Fitting a minibinder to a Bifidobacterium IrrE-like protein

How does a small protein grip a surface that mixes acidic side chains, aromatic rings and exposed backbone? Each polar group it covers gives up water and needs a new partner, while each ring offers a surface to pack against. The target here is an IrrE N-terminal-like domain-containing protein from Bifidobacterium, and the binder has 79 residues. All structures and binding outcomes below are computed, and none comes from an experiment.

Target sequence: MRNTLKVLISPHDTYGSLRLMADRLGVRVRSENIPGDDLCGYFEAWNNAIIIDRSMTYRGKRCTLVHELVHWSHGDFFHGSVIDSRLENRARREAAWLLVDPREYEQAESMYEGESKSIAIELDVTLQIIEDYRDMVLAPLRDQCAAL

Starting binder: MIIEFETGIRVYWRKTRRSEAYKVKFRYDSDSRSLEAVVIDSSGRVIAEFVIKLKPGESLDSAVNRALRRAIKEIRKSS

Folding the sequences together gives this model.
Amino acid sequence: MRNTLKVLISPHDTYGSLRLMADRLGVRVRSENIPGDDLCGYFEAWNNAIIIDRSMTYRGKRCTLVHELVHWSHGDFFHGSVIDSRLENRARREAAWLLVDPREYEQAESMYEGESKSIAIELDVTLQIIEDYRDMVLAPLRDQCAAL
Amino acid sequence: MIIEFETGIRVYWRKTRRSEAYKVKFRYDSDSRSLEAVVIDSSGRVIAEFVIKLKPGESLDSAVNRALRRAIKEIRKSS
């Protein structure tokens, strides 16, 4: 499943194209007006359905859907609190890895002198994705290079 | 006849941009047409318990979906 997401998802996929891909994978994606402002969305295992709050920007919807698809691909439905935290961190790392093209990030980082909000807007992702990319994707690679 | 089963819900919170998993355990008594639900958070704590009485002619699946909508409301209240 994880290899399938890597092949199927690119940093340039729109929310609409991701919904079509999810449909082909057999997971339902529904956009619904979720009253209030506390949820981005949720997943119901009973219905094999990802529900996305219609009121979010398309940038927010795109990032939320990728995050939920990563959990879906791993079957991350219910676990103990320690394990759930590890699964959430894995999902954040993988979503950042799927949504950020390293070459485009390097160009945006140079262009905006490392300013995270400007980079996030340029790459059409949420600020959280840029922070996760730095902390969970780039930092480990730099540590590996330093250890050589 | 008593049927016991469970399912999962994962909510994605806007403020923290983190998701959390919940389990919903069901116990259905086909004689009384009552569906009991227990909502359990990731630490194993019960956050809600309730009973859904099936309407005349209502399927179990329909009742489960009504229970899941209530479970999400309970999850949001407990946050």
């Amino acid at each position: 499943m994880r290899n399938t997401l890597k092949v199927l998802i690119s940093p340039h996929d729109t929310y609409g194209s991701l919904r079509l891909m999810a449909d082909r994978l057999g997971v339902r994606v529904r956009s619904e007006n979720i009253p209030g402002d506390d949820l981005c969305g949720y997943f119901e295992a009973w219905n094999n359905a990802i529900i996305i709050d219609r009121s979010m920007t398309y940038r927010g919807k795109r990032c939320t859907l990728v995050h939920e698809l990563v959990h879906w691909s791993h079957g991350d439905f219910f676990h103990g609190s320690v394990i759930d935290s590890r699964l959430e961190n894995r999902a954040r790392r993988e979503a950042a890895w799927l949504l950020v093209d390293p070459r485009e990030y390097e160009q945006a980082e140079s262009m905006y002198e490392g300013e995270s909000k400007s980079i996030a807007i340029e790459l059409d992702v949420t600020l959280q994705i840029i922070e996760d990319y730095r902390d969970m994707v780039l930092a480990p690679l730099r540590d590996q290079c330093a250890a050589l | 006849m008593i049927i016991e089963f469970e399912t999962g819900i994962r909510v994605y919170w806007r403020k923290t941009r983190r998701s959390e998993a919940y389990k919903v355990k069901f116990r259905y008594d086909s004689d009384s047409r009552s569906l009991e639900a227990v909502v359990i958070d990731s630490s194993g704590r019960v956050i809600a318990e309730f009973v859904i009485k099936l309407k005349p002619g209502e399927s179990l699946d329909s009742a489960v979906n009504r229970a899941l909508r209530r479970a999400i409301k309970e999850i949001r209240k407990s946050s």

The binder's first strand pairs with the target backbone at Cys40, Gly41, Phe43 and Ala45, while its second strand and helix touch the flanking surfaces. Each mutant is compared with the parent sequence, meaning the best design so far. Substitutions always refer to the binder.

Q: If Trp13Met and Ile72Tyr go into the binder, is the complex more or less stable?

A: Much less stable, by prediction. In the first strand, Trp13 covers target Asp38 and Leu39, whereas methionine reaches only Leu39. On the helix, Tyr72 keeps the packing on target Tyr42 and adds a hydrogen bond to Glu44. That gain may be too little to repay the loss of the broad indole ring.

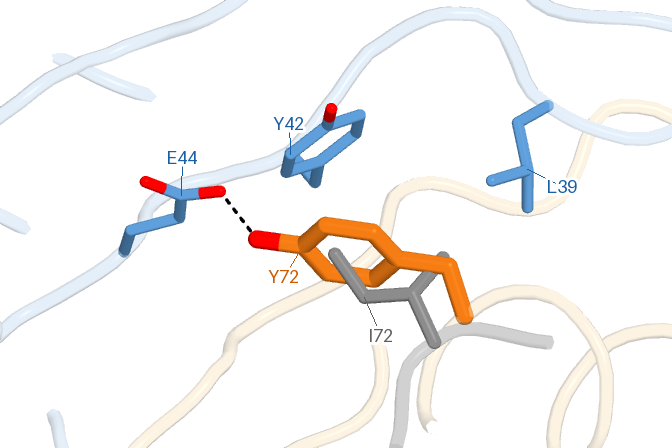
Ile72Tyr beside target Leu39, Tyr42 and Glu44, with the old side chain gray, the new one orange and target residues blue. In every panel, a dashed line is a polar contact in that particular model; the text follows the consensus of the predictions, so the two can differ.

Q: Evaluate Trp13His, Ala21Lys and Lys23Leu: better binder, worse binder, or equivalent?

A: A far worse predicted binder. His13 hydrogen-bonds to target Asp38 but lets go of Leu39. In the second strand, Lys21 finds the backbone of target His79, while Leu23 gives up the contact with Phe78. Both mutants lacking Trp13 suffer, which suggests its large ring matters, though neither isolates it.

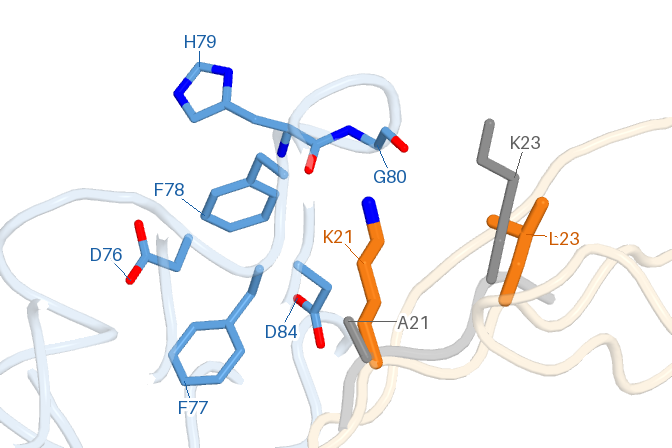
Ala21Lys and Lys23Leu near target Phe77, Phe78 and His79.

Q: Does the mutant with Ile9Tyr, Ser19Lys and Lys23Ile show enhanced affinity?

A: No, predicted affinity is diminished. Tyr9 gains contacts with target Tyr42 and Glu44, and residue 23 moves from Phe78 to Ser81. In the second strand, Lys19 trades serine's hydrogen bonds to target His71 and Glu88 for a Glu88 salt bridge. Binder Tyr12 also loses its packing on target Thr64 and His67, so the long lysine may disturb this spot.

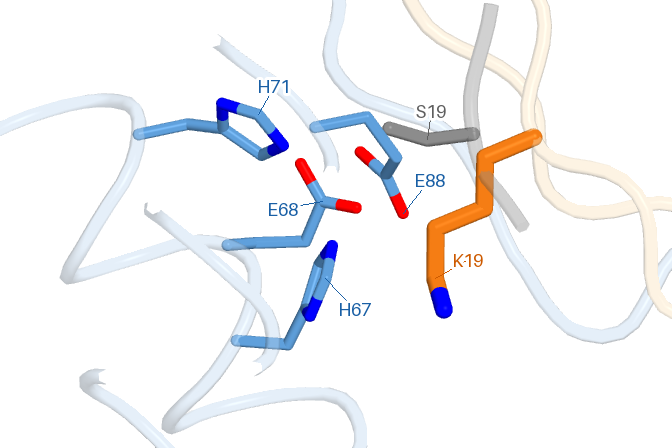
Ser19Lys among target His67, Glu68, His71 and Glu88.

Q: Is binding lost with Tyr12Trp, Glu20Ala and Tyr22Pro?

A: Yes, predicted binding declines sharply, and the complex cannot be placed reliably. The parent's Tyr12 pairs with the target strand and rests on Cys40, Thr64 and His67. Tryptophan may be too bulky there, or proline, lacking a backbone NH, may disrupt the binder's second strand.

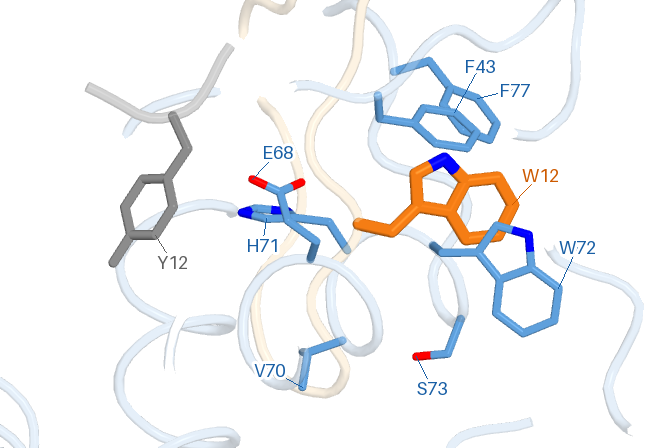
Tyr12Trp laid onto the parent's pose, near target Phe43, Glu68 and His71.

Q: Do Arg14Lys and Ser19Asn reduce the binder's affinity?

A: No, modelled affinity increases, and this mutant becomes the parent sequence. In the loop after the first strand, Lys14 keeps arginine's salt bridge to target Asp53, adds one to Asp37 and packs against Met56. Asn19 replaces serine's side-chain hydrogen bonds with one to target Glu68, while lying against His67, His71 and Glu88. Both seem to suit their acidic surroundings, and either could supply the gain.

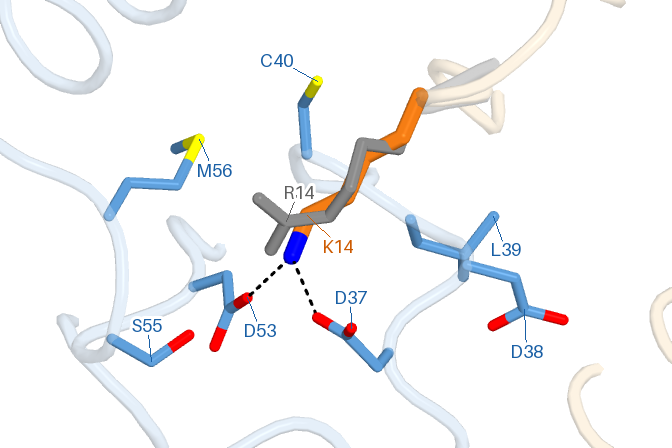
Arg14Lys beside target Asp37, Asp53 and Met56.

Q: How does the mutant with Arg10Met, Ile40Leu and Val64Ile stack up on binding?

A: Roughly level in the prediction, so the parent stays. Met10 loses arginine's salt bridge to target Glu68 but keeps the backbone pairing with Phe43 and packs on Phe77. The charge therefore looks dispensable. Leu40 has no lasting target contact, and Ile64 sits on target Trp46 as valine does.

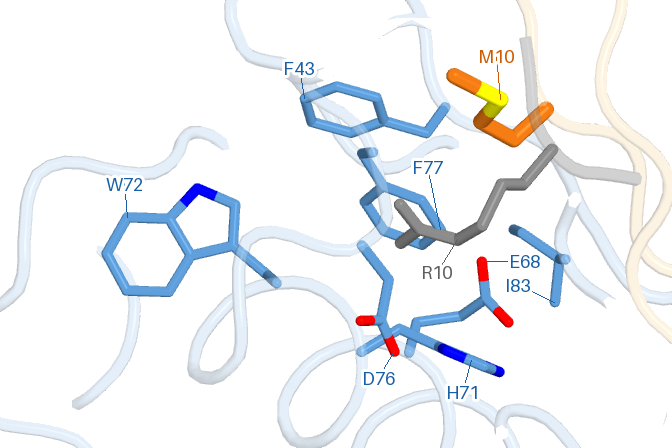
Arg10Met near target Phe43, Glu68 and Phe77.

Q: With Val11Trp, Tyr12Asp and Lys14Thr, is the complex more or less stable?

A: Far less stable in the model, with no dependable binding arrangement. Val11, which touches target Tyr42, becomes much larger. Aspartate removes the ring at 12 and would bring negative charge near target Glu68, while threonine cannot form Lys14's salt bridges. Any of these could be responsible.

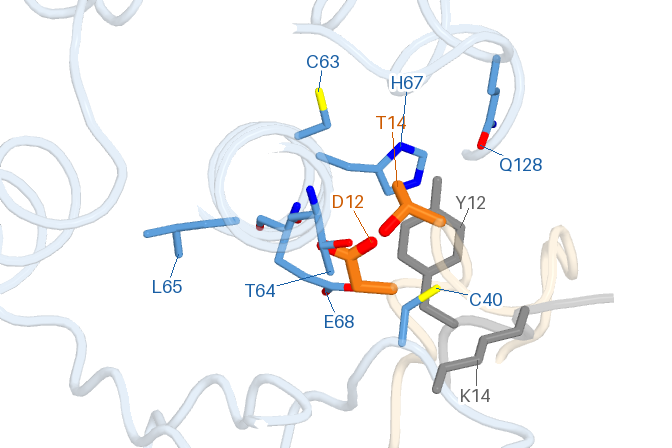
Tyr12Asp and Lys14Thr laid onto the parent's pose, near target Cys40, Thr64, His67 and Glu68.

Q: Evaluate Tyr12Met, Tyr22Trp and Val64Met: better, worse, or equivalent?

A: Much worse, as computed, and the binder's position is uncertain. Flexible methionine may replace Tyr12's flat ring poorly against target Thr64 and His67. However, Val64's fit on target Trp46 is also at stake, and Tyr22, though scarcely in contact with the target, may support the binder's fold.

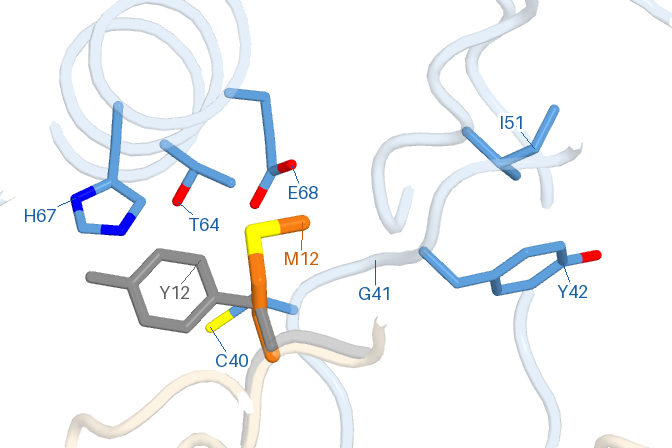
Tyr12Met near target Cys40, Thr64 and His67.

Q: Do Gly8Met, Ala21Leu and Ser42Asn enhance affinity?

A: No, expected affinity is greatly diminished, and no trustworthy complex emerges. In the parent, Gly8 pairs with target Ala45, Ala21 touches Phe78, and the loop residue Ser42 bonds to the backbone of Ser81. Enlarging all three may crowd the interface.

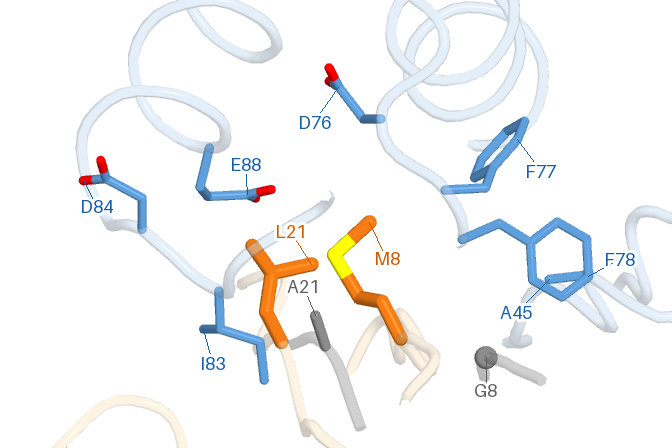
Gly8Met and Ala21Leu near target Ala45, Phe77 and Phe78.

Q: Is binding lost with Lys14Met and Ile40Tyr?

A: Yes, it is predicted to decline steeply, leaving the docking unresolved. Methionine resembles lysine in shape but has no charge to offer target Asp37 and Asp53. That is a plausible cause, although tyrosine could also upset the third strand, where Ile40 only grazes target Phe78.

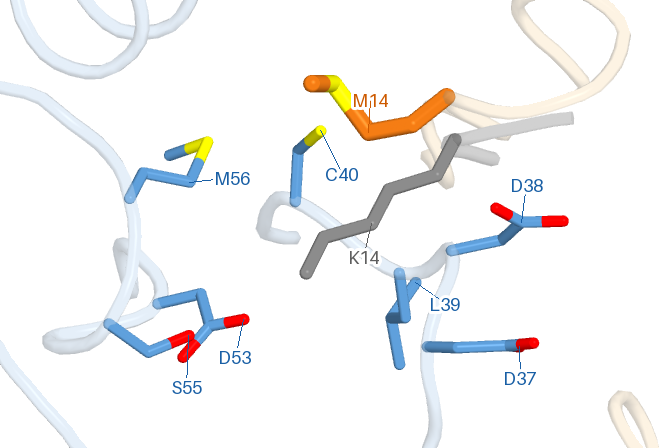
Lys14Met beside target Asp37 and Asp53.

Q: Do Ser42Gln and Arg76Asn reduce affinity?

A: No, computed affinity seems steady, and the parent is kept. Gln42 exchanges the contacts with target Ser81 for packing on Phe78. On the helix, Asn76 loses the salt bridge to target Asp38 but still bonds to the Pro35 backbone and touches Leu39. A neutral amide apparently suffices.

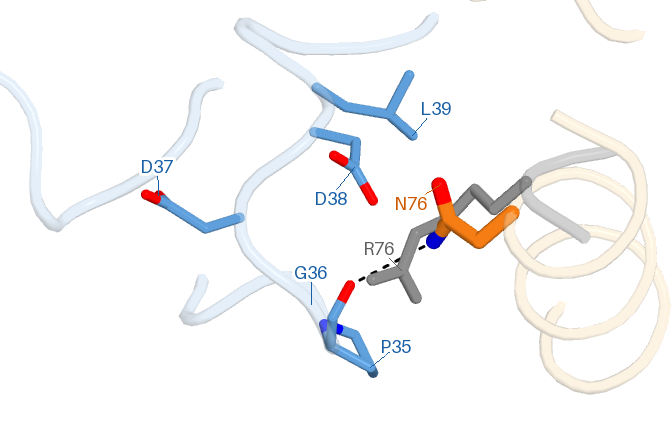
Arg76Asn beside target Pro35, Asp38 and Leu39.

Q: How does the mutant with Gly8Ala, Arg17Gln and Arg76Gln compare on binding?

A: It is predicted to be ahead, and becomes the parent sequence. Ala8 keeps the pairing with target Ala45 and adds a methyl group against Phe77. Gln17 still packs on target Gln128, though it loses a hydrogen bond there and the Glu131 salt bridge. Gln76, longer than asparagine, hydrogen-bonds to both target Asp38 and the Pro35 backbone. Closer packing may outweigh the lost charges, but the three effects cannot be separated.

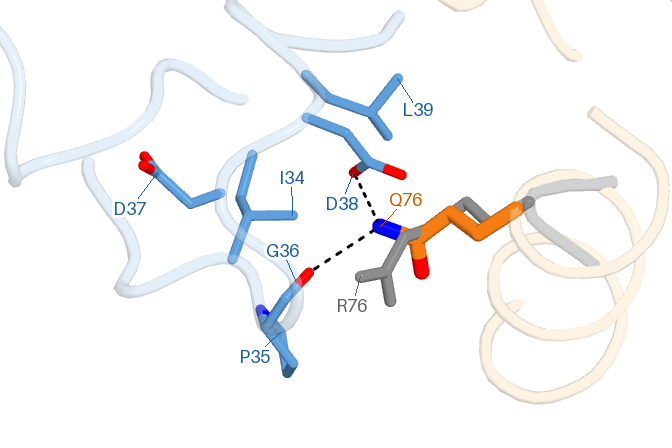
Arg76Gln beside target Pro35, Asp38 and Leu39.

Q: If Ala8Gly and Asn19Tyr go in, is the complex more or less stable?

A: Much less stable, the model predicts, and the binder shifts. Gly8 loses target Phe77, Tyr19 loses the hydrogen bonds to Glu68 and Glu88, and binder Tyr12 comes off target His67. Glycine served in earlier parents, so suspicion falls on tyrosine, which, like lysine, may be too large at 19.

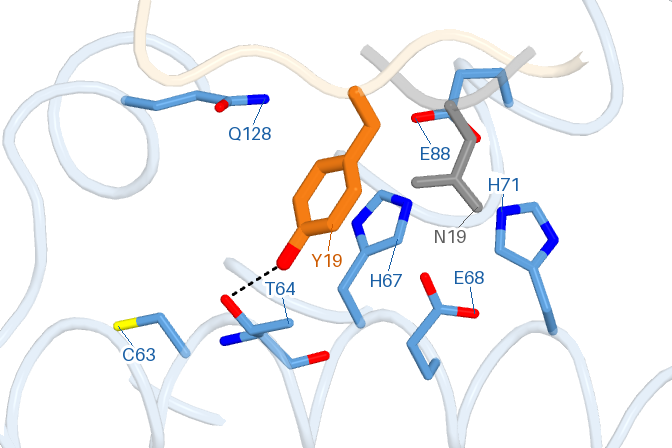
Asn19Tyr among target His67, Glu68, His71 and Glu88.

Q: Evaluate Arg10Gln and Tyr22Gly: better, worse, or equivalent?

A: A far worse binder by prediction, with no settled placement. Glutamine removes the charge that pairs with target Glu68, but so does the tolerated methionine. Glycine may instead destabilize the binder's second strand. Tyr22 hardly meets the target, so its contacts cannot explain the drop.

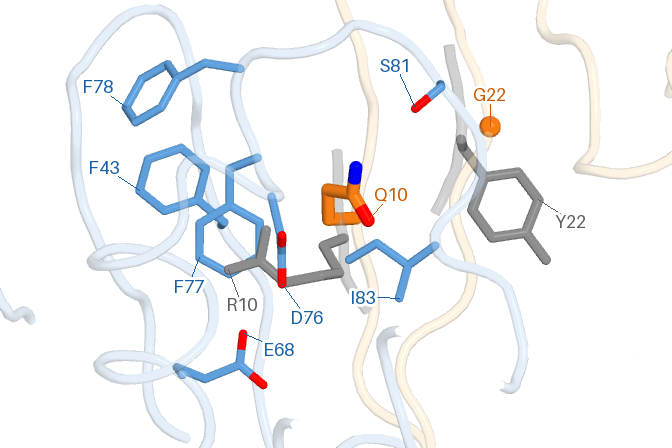
Arg10Gln and Tyr22Gly near target Phe43, Glu68 and Phe78.

Q: Does the mutant with Phe5Leu and Ala8Arg show enhanced affinity?

A: No, modelled affinity is diminished. Leu5 still touches target Trp46, with a smaller surface, and Arg8 keeps Ala45 and Phe77. Yet binder Ala21 and Lys23 both lose target Phe78, perhaps because the long arginine displaces that loop.

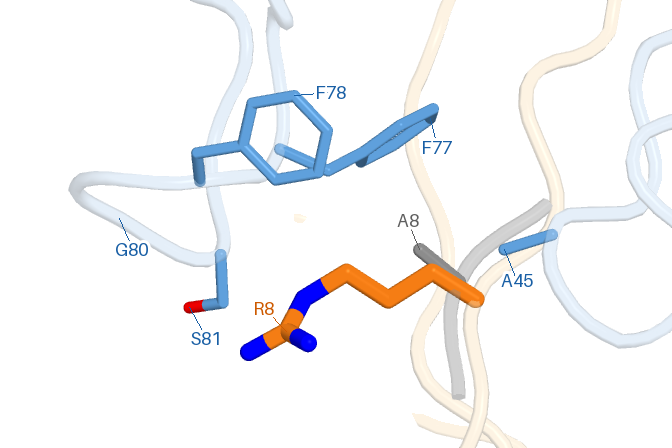
Ala8Arg near target Ala45, Phe77 and Phe78.

Q: Is binding lost with Arg10Asn and Asp41Trp?

A: No, predicted binding is preserved, and the parent stays. Asn10 gives up the salt bridge to target Glu68 but keeps the Phe43 backbone pairing and touches Phe77. Trp41, in a loop, finds no consistent partner. Binder Asn19 gains hydrogen bonds to target His67 and His71, possibly offsetting lost packing on Phe78.

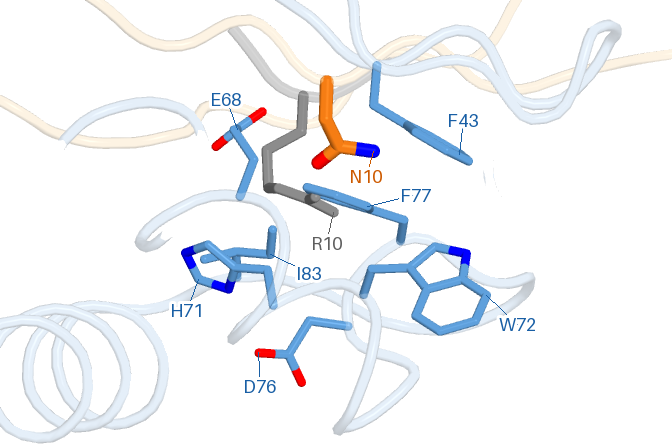
Arg10Asn near target Phe43, Glu68 and Phe77.

The best design carries Gly8Ala, Arg14Lys, Arg17Gln, Ser19Asn and Arg76Gln. It is predicted to bind better than the starting binder, with a confidently modelled interface.

Final binder: MIIEFETAIRVYWKKTQRNEAYKVKFRYDSDSRSLEAVVIDSSGRVIAEFVIKLKPGESLDSAVNRALRRAIKEIQKSS

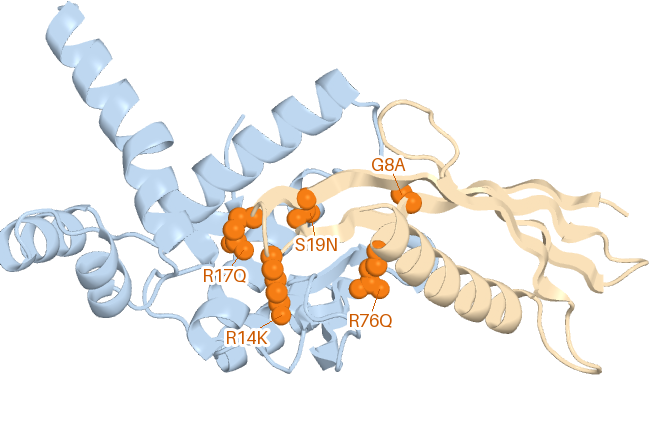
The final complex, with the target pale blue, the binder pale orange and side chains that differ from the start as orange spheres.

What does this target want? The predictions favor a strand paired to its backbone through binder positions 8, 10 and 12. They favor Tyr12 against target Thr64 and His67, Trp13 over Asp38 and Leu39, and a positive residue at 14, with lysine bridging Asp37 and Asp53. Binder Phe5, Val64 and Leu68 supply hydrophobic cover for target Trp46.

Elsewhere, the models prefer a small side chain at 8 and a compact polar one at 19, and accept neutral residues at 10, 17 and 76. They argue against bulk at 8 or 19, losing the charge at 14, and replacing Tyr12, Trp13 or Tyr22. Because every mutant combines substitutions, these preferences for individual positions remain inferences.